Target, the mitochondrial acyl carrier protein of Neurospora crassa: SAGGHLKKDEVFSRIAQVLSGFDKVNDPKNITETAHFANDLGLDSLDTVEVVMAIEEEFSIEIPDKDADQIHSVDKAVEYILSQPDAN

Starting binder, a nanobody: EVQLVESGGGVVQPGGSLRLSCAASGFHLFLNIMYWYRQAAGIERELIASISPLSRTKYVDSVKGRFTISRDNSENTMYLQMNSLRAEDTGLYYCAKAKRPPDFDRPPSDSDIGVWGQGTLVTVSS

This is the structural model for those sequences.
């Protein structure tokens, strides 16, 4: 399908860049492959909604609420994006 | 301002070791594919080692087993440990940052490089 060309290193790097732009995420070494948004990065539930929205914008996709509810860590976000044929 | 500054070069005897450093500023080194290149007099720069954000590494055959690329994310610095040095390793060593993440499984072209360092000279002579 179109858009299924993204590689894991690229997706991780772009998500990590999005996360590094949040005020509460001051130390980039905390942005690990499996970092949990709340537990490891200190993001509250409103921040997490904002993270998902920023990811939508970064990859030019829309994430249904059902799927967004499952994205609470870096690896879940990476996995979701890699599964999306339209992610760009 | 994005900059890369190499250091650690010098004169060493064959069989010796050196550790090169590449200090990055203006960006987070661990978010990017990073490279080491070298250039001997009169020839084009040669890619010798690469490291991905997920710490995957690749080496050209002539340095495998002798050179090790690594990084320290807290210091925003990449390293090249060079062991068992040979006369043919003499050259100017550059670190480089990918312009955007290309496919790590494909060799980069010159157009894939966004930033070059100024280089650090390594001379291997008896």
């Amino acid at each position: 399908s179109a858009g299924g060309h993204l590689k894991k290193d690229e997706v991780f790097s772009r998500i990590a860049q999005v996360l590094s732009g949040f005020d509460k995420v001051n130390d980039p070494k905390n942005i690990t492959e499996t970092a949990h948004f709340a537990n490891d990065l200190g993001l509250d539930s409103l921040d997490t909604v904002e993270v998902v929205m920023a990811i939508e914008e970064e990859f030019s996709i829309e994430i249904p609420d059902k799927d967004a509810d499952q994205i609470h860590s870096v690896d879940k976000a990476v996995e979701y994006i890699l599964s999306q044929p339209d992610a760009n | 301002e994005v900059q890369l500054v190499e250091s650690g070069g010098g004169v060493v005897q064959p069989g010796g070791s050196l550790r090169l450093s590449c200090a990055a500023s203006g960006f987070h080194l661990f978010l990017n594919i990073m490279y080491w290149y070298r250039q001997a007099a009169g020839i084009e720069r040669e890619l010798i080692a690469s490291i991905s954000p997920l710490s995957r590494t690749k080496y050209v055959d002539s340095v495998k087993g002798r050179f090790t690329i690594s990084r320290d994310n807290s210091e925003n610095t990449m390293y090249l440990q060079m062991n068992s040095l040979r006369a043919e390793d003499t050259g100017l060593y550059y670190c480089a940052k990918a312009k955007r993440p290309p496919d790590f499984d494909r060799p980069p072209s010159d157009s894939d490089i966004g930033v070059w360092g100024q280089g650090t000279l390594v001379t291997v002579s008896s």

The site is largely helical, with acidic D9 and E10 near nonpolar F12, A16 and P28. The binder's CDR1 loop starts against target S13, A16, Q17 and P28, CDR2 around target D9 and F12, and CDR3 at target E10.

All structures and outcomes here are computed predictions, and none comes from an assay. Numbering runs sequentially along each chain, without an antibody scheme. Replacements are made in the baseline, the best binder so far.

## Trial 1

Q: Could you say whether L31->S is favourable for binding?

A: No, it is predicted to be unfavourable. Leucine rests against target A16 and Q17, with a backbone hydrogen bond to S13. The serine variant has no reliable pose, perhaps because it offers less nonpolar surface.

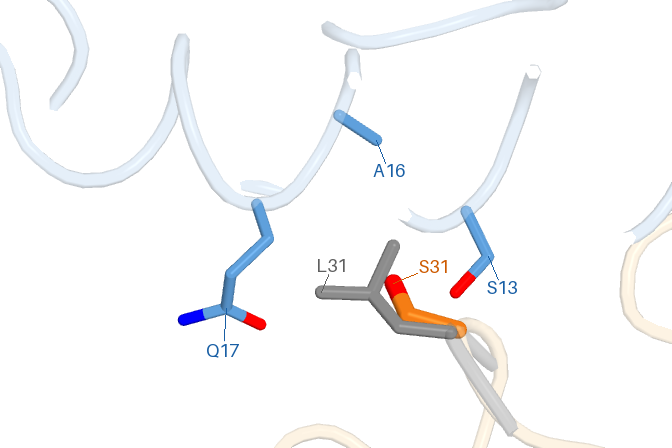
L31->S overlaid on the earlier pose near target S13, A16 and Q17, with the old side chain gray, the new orange and target residues blue. Dashes in these pictures mark polar contacts in a single prediction; the discussion ignores those that don't recur across predictions.

## Trial 2

Q: Evaluate L54->G with F104->Y: better, worse or equivalent?

A: A worse binder, as modelled. Binder L54 contacts target K8, D9, F12 and E33, while binder F104 grazes D9. Losing the leucine side chain may explain the uncertain placement, but neither replacement is isolated.

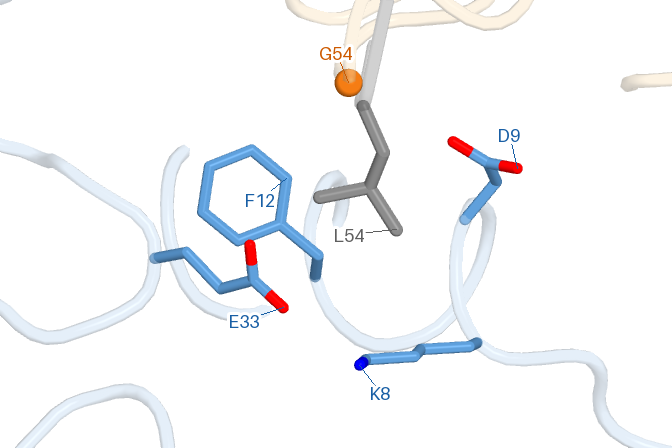
L54->G overlaid on the earlier pose, with target K8, D9, F12 and E33.

## Trial 3

Q: Tell me plainly, does H28->S with L54->I help or harm?

A: It harms predicted binding, and no dependable pose emerges. Serine may cover target P28 less well than histidine, or isoleucine's branching may fit poorly beside target F12.

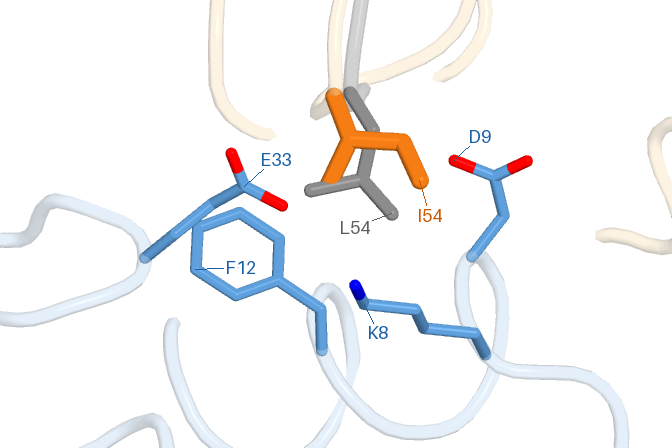
L54->I beside target K8, D9, F12 and E33.

## Trial 4

Q: May I ask whether H28->I with P102->R is favourable?

A: Yes, the prediction is favourable, and both enter the baseline. Isoleucine keeps histidine's contact with target P28, plausibly suiting its nonpolar ring. Arginine brushes target E10, where proline has no lasting contact. Binder F30, P101 and F104 gain packing against target K29, S13 and D9, respectively. The credit cannot be divided.

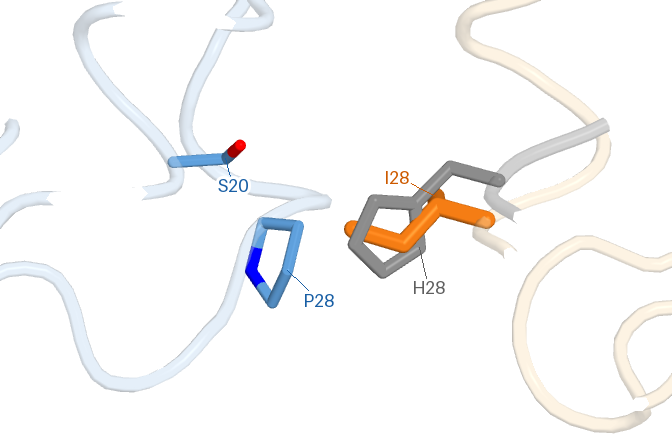
H28->I beside target S20 and P28.

## Trial 5

Q: Does F30->H make a better, worse or equivalent binder?

A: A far worse one, by prediction. Phenylalanine lies against target P28 and K29, while the histidine variant cannot be placed reliably. In this baseline, a smaller, more polar ring apparently cannot substitute.

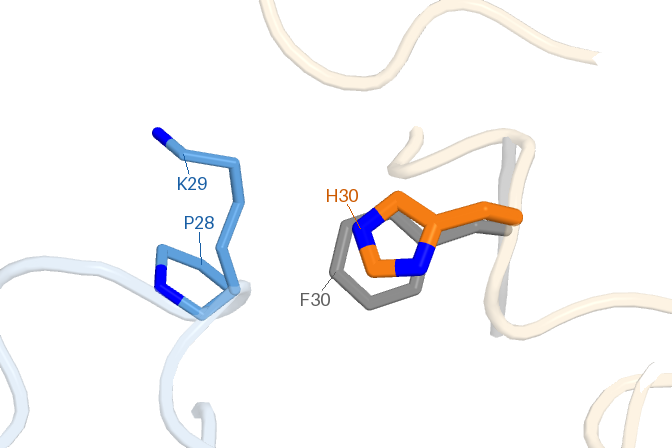
F30->H overlaid on the earlier pose, with target P28 and K29.

## Trial 6

Q: Does L54->R help or harm?

A: It greatly harms predicted binding, leaving the pose unresolved. Leucine's berth includes target F12 and K8, which probably suit a compact nonpolar group better than a long, positive one.

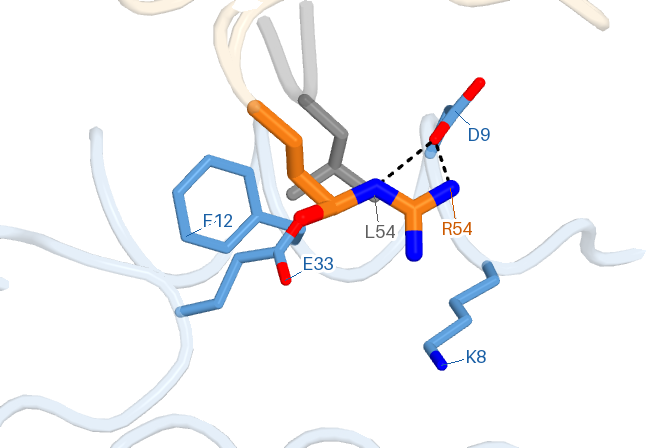
L54->R beside target K8, D9, F12 and E33.

## Trial 7

Q: Would you call R56->D with S109->R favourable?

A: No, it is computed to be unfavourable. Target D9 loses its salt bridge with binder R56 and its hydrogen bond with binder S52. Binder position 109 makes no stable contact either way, so suspicion falls on the charge reversal.

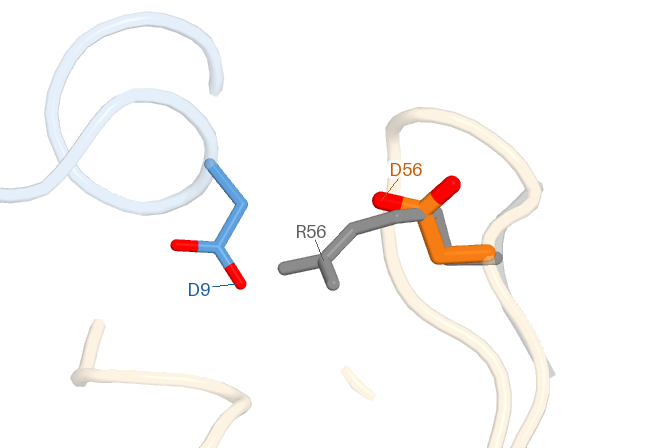
R56->D beside target D9.

## Trial 8

Q: Evaluate F30->H, R100->D and R106->E together: better, worse or equivalent?

A: A better binder, as modelled, and all three join the baseline. Histidine keeps the contact with target K29 and trades P28 for a hydrogen bond to the backbone of target I31. Binder L31 gains packing against target F12 and I31 but loses its bond to S13.

Binder positions 100 and 106 have no lasting contacts before or after. Since F30->H alone fares badly, one or both charge reversals evidently matter, though the contacts do not show how.

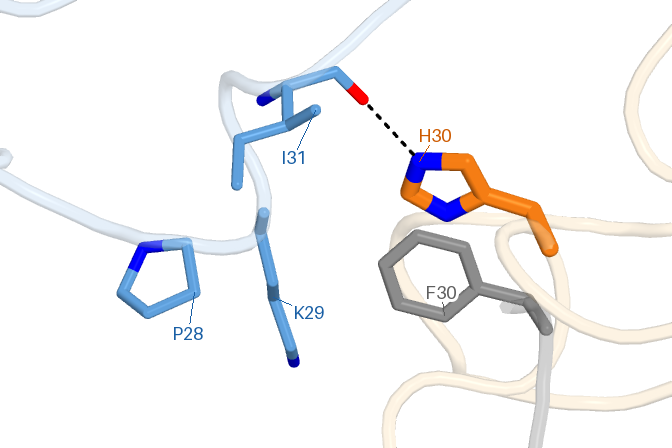
F30->H beside target P28, K29 and I31.

## Trial 9

Q: Plainly, does R56->D alone help or harm?

A: It harms predicted binding. The salt bridge to target D9 disappears, and aspartate forms nothing stable in its place. This suggests that D9 favours a positive partner here.

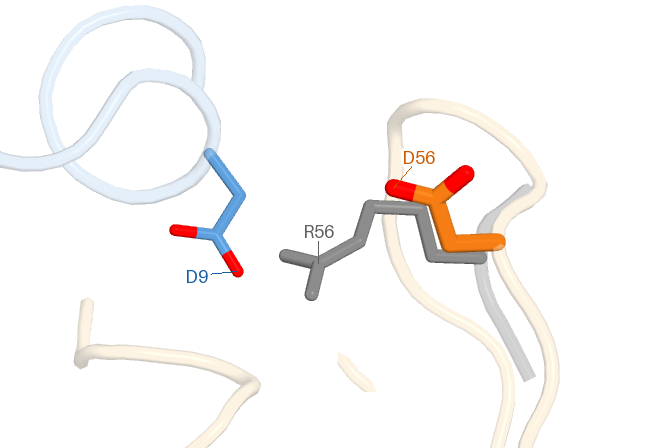
R56->D near target D9.

## Trial 10

Q: Could you say whether I28->D, H30->L and P53->L together are favourable?

A: No, they are predicted to be highly unfavourable, with no trustworthy pose. Aspartate puts charge by target P28, leucine cannot make histidine's hydrogen bond to target I31, and a rigid proline against target F12 is lost. Any of these could contribute.

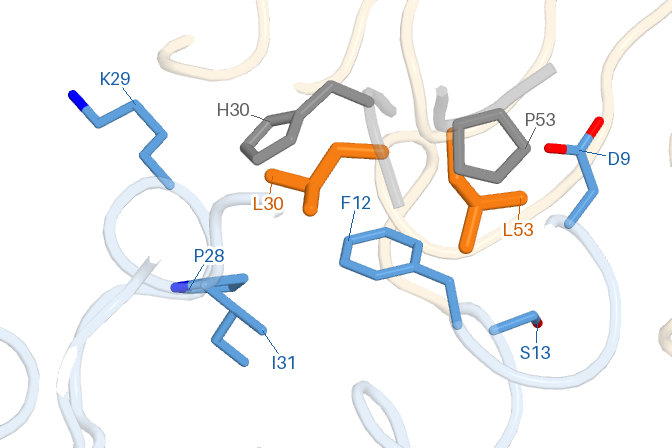
P53->L and H30->L with target D9, F12, S13, P28, K29 and I31.

## Trial 11

Q: Is the binder better, worse or equivalent with D103->E?

A: Worse, by prediction. Aspartate forms a salt bridge with target K7. The longer glutamate still touches K7 but bonds to its backbone instead, and comes close to target E10, where like charges probably repel.

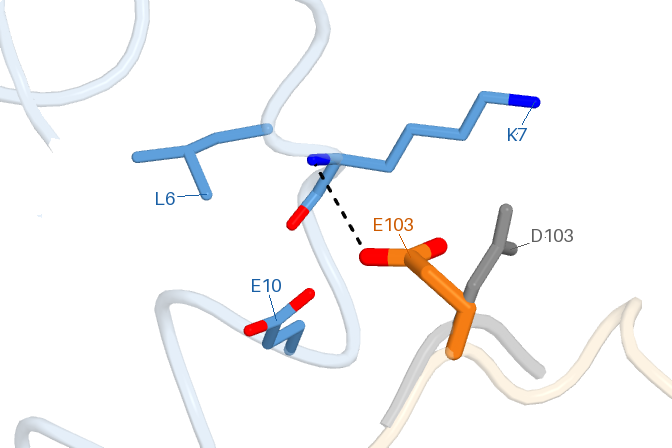
D103->E beside target L6, K7 and E10.

## Trial 12

Q: Tell me whether L31->Y helps or harms.

A: It harms modelled binding. Tyrosine keeps leucine's contacts with target A16 and I31 and adds backbone-mediated hydrogen bonds with S13 and P28, but loses F12. Binder D103 also loses its salt bridge to target K7. The bulky ring may cost more in fit than its bonds return.

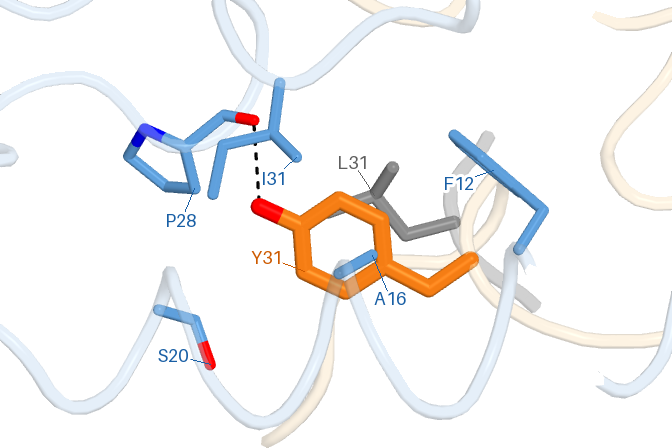
L31->Y among target F12, A16, S20, P28 and I31.

## Trial 13

Q: May I ask whether L31->I is favourable?

A: Yes, it is predicted to be favourable and becomes the baseline. Isoleucine keeps target F12 and A16, exchanges target I31 for Q17, and restores the backbone hydrogen bond to S13. Binder N32 now bonds to target Q17, while binder P53 and P101 regain target D9 and E10. These gains seem to outweigh losses that include the salt bridge to target K7.

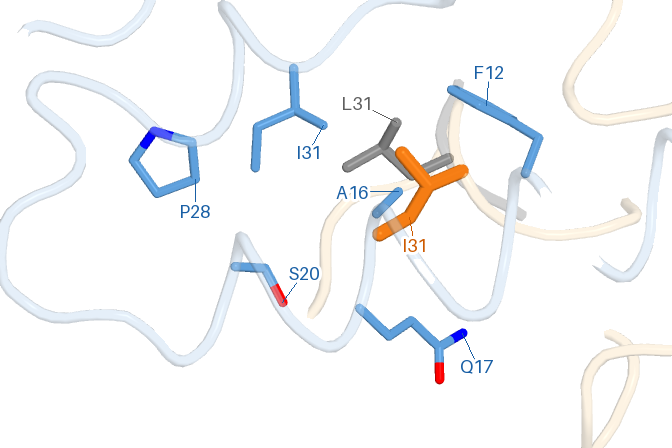
L31->I among target F12, A16, Q17, S20, P28 and I31.

## Trial 14

Q: Evaluate I31->M, D103->E and F104->H together: better, worse or equivalent?

A: Far worse, as computed, with no settled pose. Flexible methionine may fit target F12 and A16 less snugly than isoleucine, but the other replacements alter residues touching target K7 and D9, so the cause stays open.

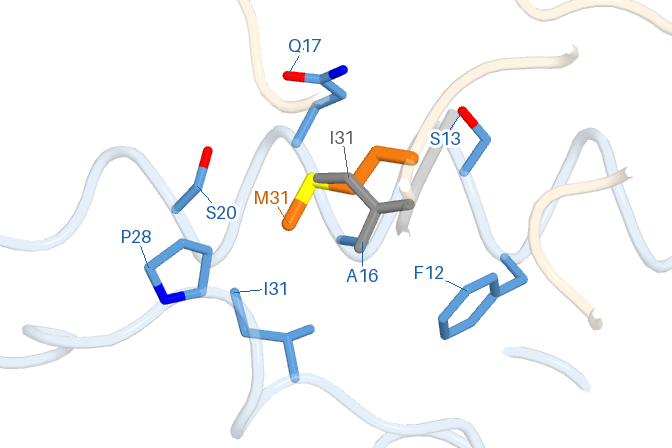
I31->M among target residues including F12, S13, A16 and Q17.

## Trial 15

Q: Does S52->K with D103->I help or harm?

A: It greatly harms predicted binding. Lysine touches target D9 without replacing serine's hydrogen bond, and isoleucine loses aspartate's contact with target K7. Binder R102 also ends up near the like-charged target R14, which may add repulsion.

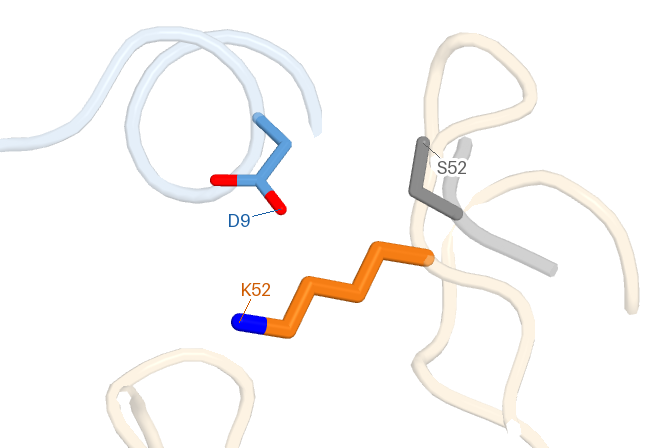
S52->K beside target D9.

## Trial 16

Q: Would you call I31->R favourable?

A: No, the prediction is strongly unfavourable, and the binder's placement is uncertain. Isoleucine covers target F12 and A16, a nonpolar patch where burying arginine's charge is probably costly.

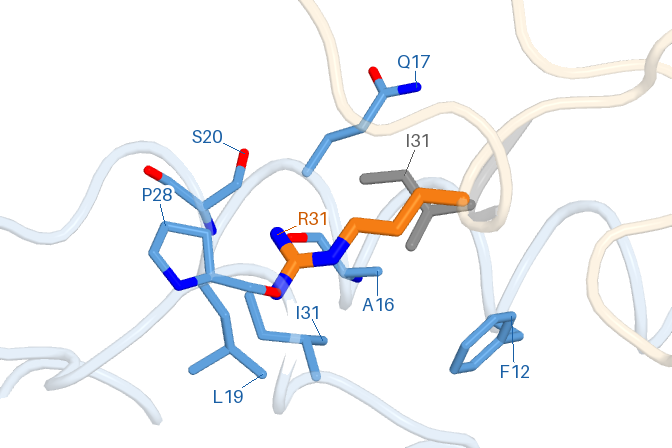
I31->R overlaid on the earlier pose, with target residues including F12, A16 and Q17.

## Trial 17

Q: Do R56->Y, P101->Y and D103->E make a better, worse or equivalent binder?

A: A far worse one, as modelled. Binder Y101 adds target Q17 to proline's contacts, and binder E103 forms a salt bridge with target K7. However, target D9 trades its salt bridge for simple packing against binder Y56 and loses binder F104, which may outweigh those gains.

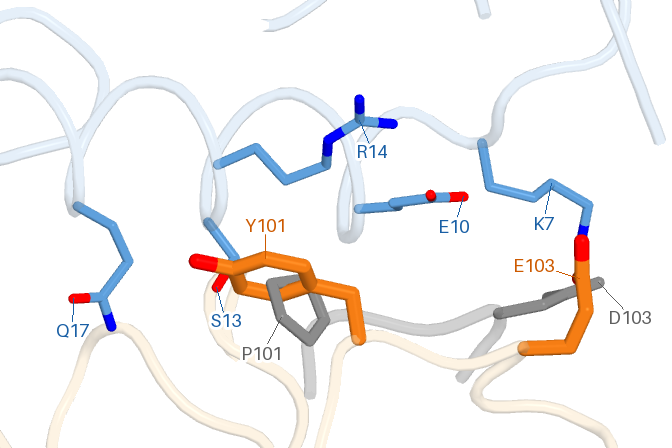
P101->Y and D103->E with target K7, E10, S13, R14 and Q17.

## Trial 18

Q: Plainly, do S52->R, P101->K and R102->Y together help or harm?

A: They greatly harm predicted binding. Binder R52 gains a salt bridge to target D9, but binder R56 and L54 lose their bonds to it. Lysine gives up proline's packing against target E10, S13 and R14. Tyrosine's new contacts with E10 and S13 apparently do not compensate.

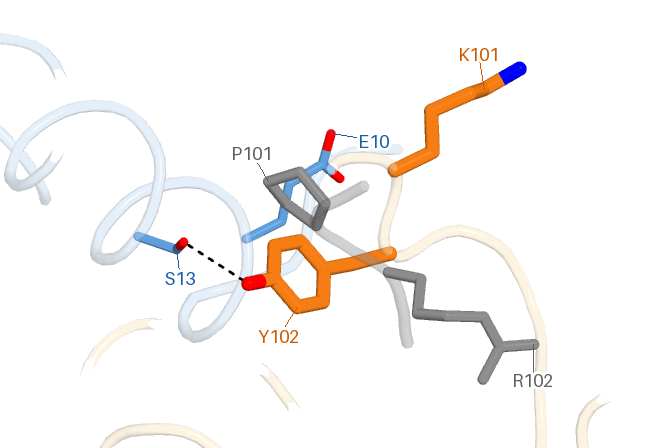
P101->K and R102->Y near target E10 and S13, with the old binder overlaid on the new pose.

## Trial 19

Q: Could you say whether I31->L, N32->D and R102->H together are favourable?

A: No, they are computed to be highly unfavourable. Returning to leucine drops the backbone bond to target S13, and aspartate loses asparagine's bond to target Q17. Histidine, like arginine, only skims target E10. The CDR1 losses are a plausible cause, though not isolated here.

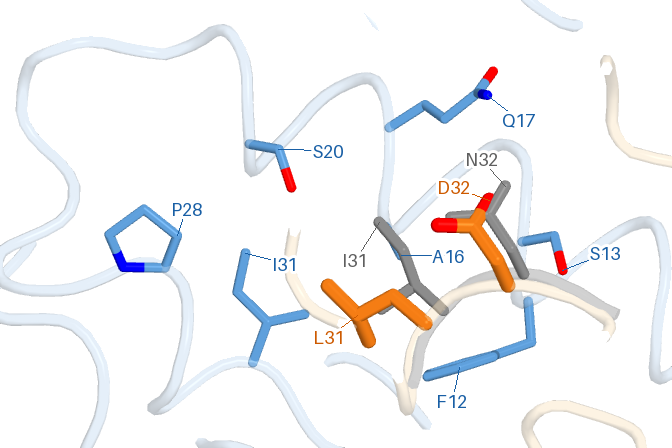
I31->L and N32->D with target residues including F12, S13, A16 and Q17.

## What this target wants

The best design, predicted to bind far better than the start, carries H28->I, F30->H, L31->I, R100->D, P102->R and R106->E: EVQLVESGGGVVQPGGSLRLSCAASGFILHINIMYWYRQAAGIERELIASISPLSRTKYVDSVKGRFTISRDNSENTMYLQMNSLRAEDTGLYYCAKAKDPRDFDEPPSDSDIGVWGQGTLVTVSS

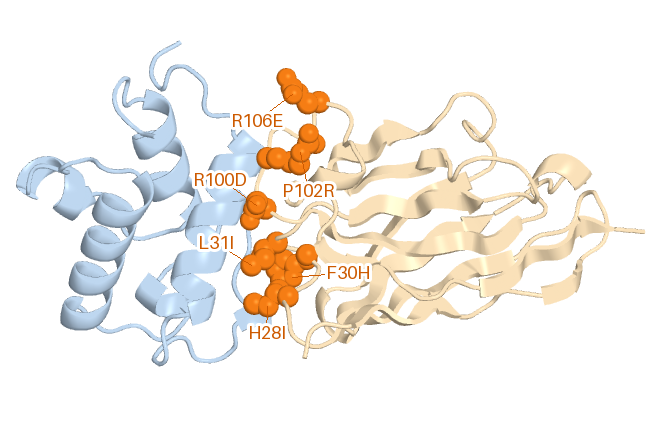
The final complex, with the target pale blue, the binder pale orange and side chains that differ from the start as orange spheres.

The predictions favour medium-sized nonpolar side chains around target F12 and A16: isoleucine at binder position 31 and leucine at 54, alongside P53. Target D9 is best served by binder S52's hydrogen bond and R56's salt bridge, with F104 packed against it. Binder I28 covers target P28, binder N32 bonds to target Q17, and binder P101 and D103 rest against the target's helix and K7. Histidine at binder position 30 is favoured only in the company of the acidic replacements at 100 and 106.

The predictions argue against serine, tyrosine or arginine at binder position 31, arginine at 54, aspartate at 56 and glutamate at 103. They also disfavour combinations that gain new contacts while disturbing the existing bonds to target D9.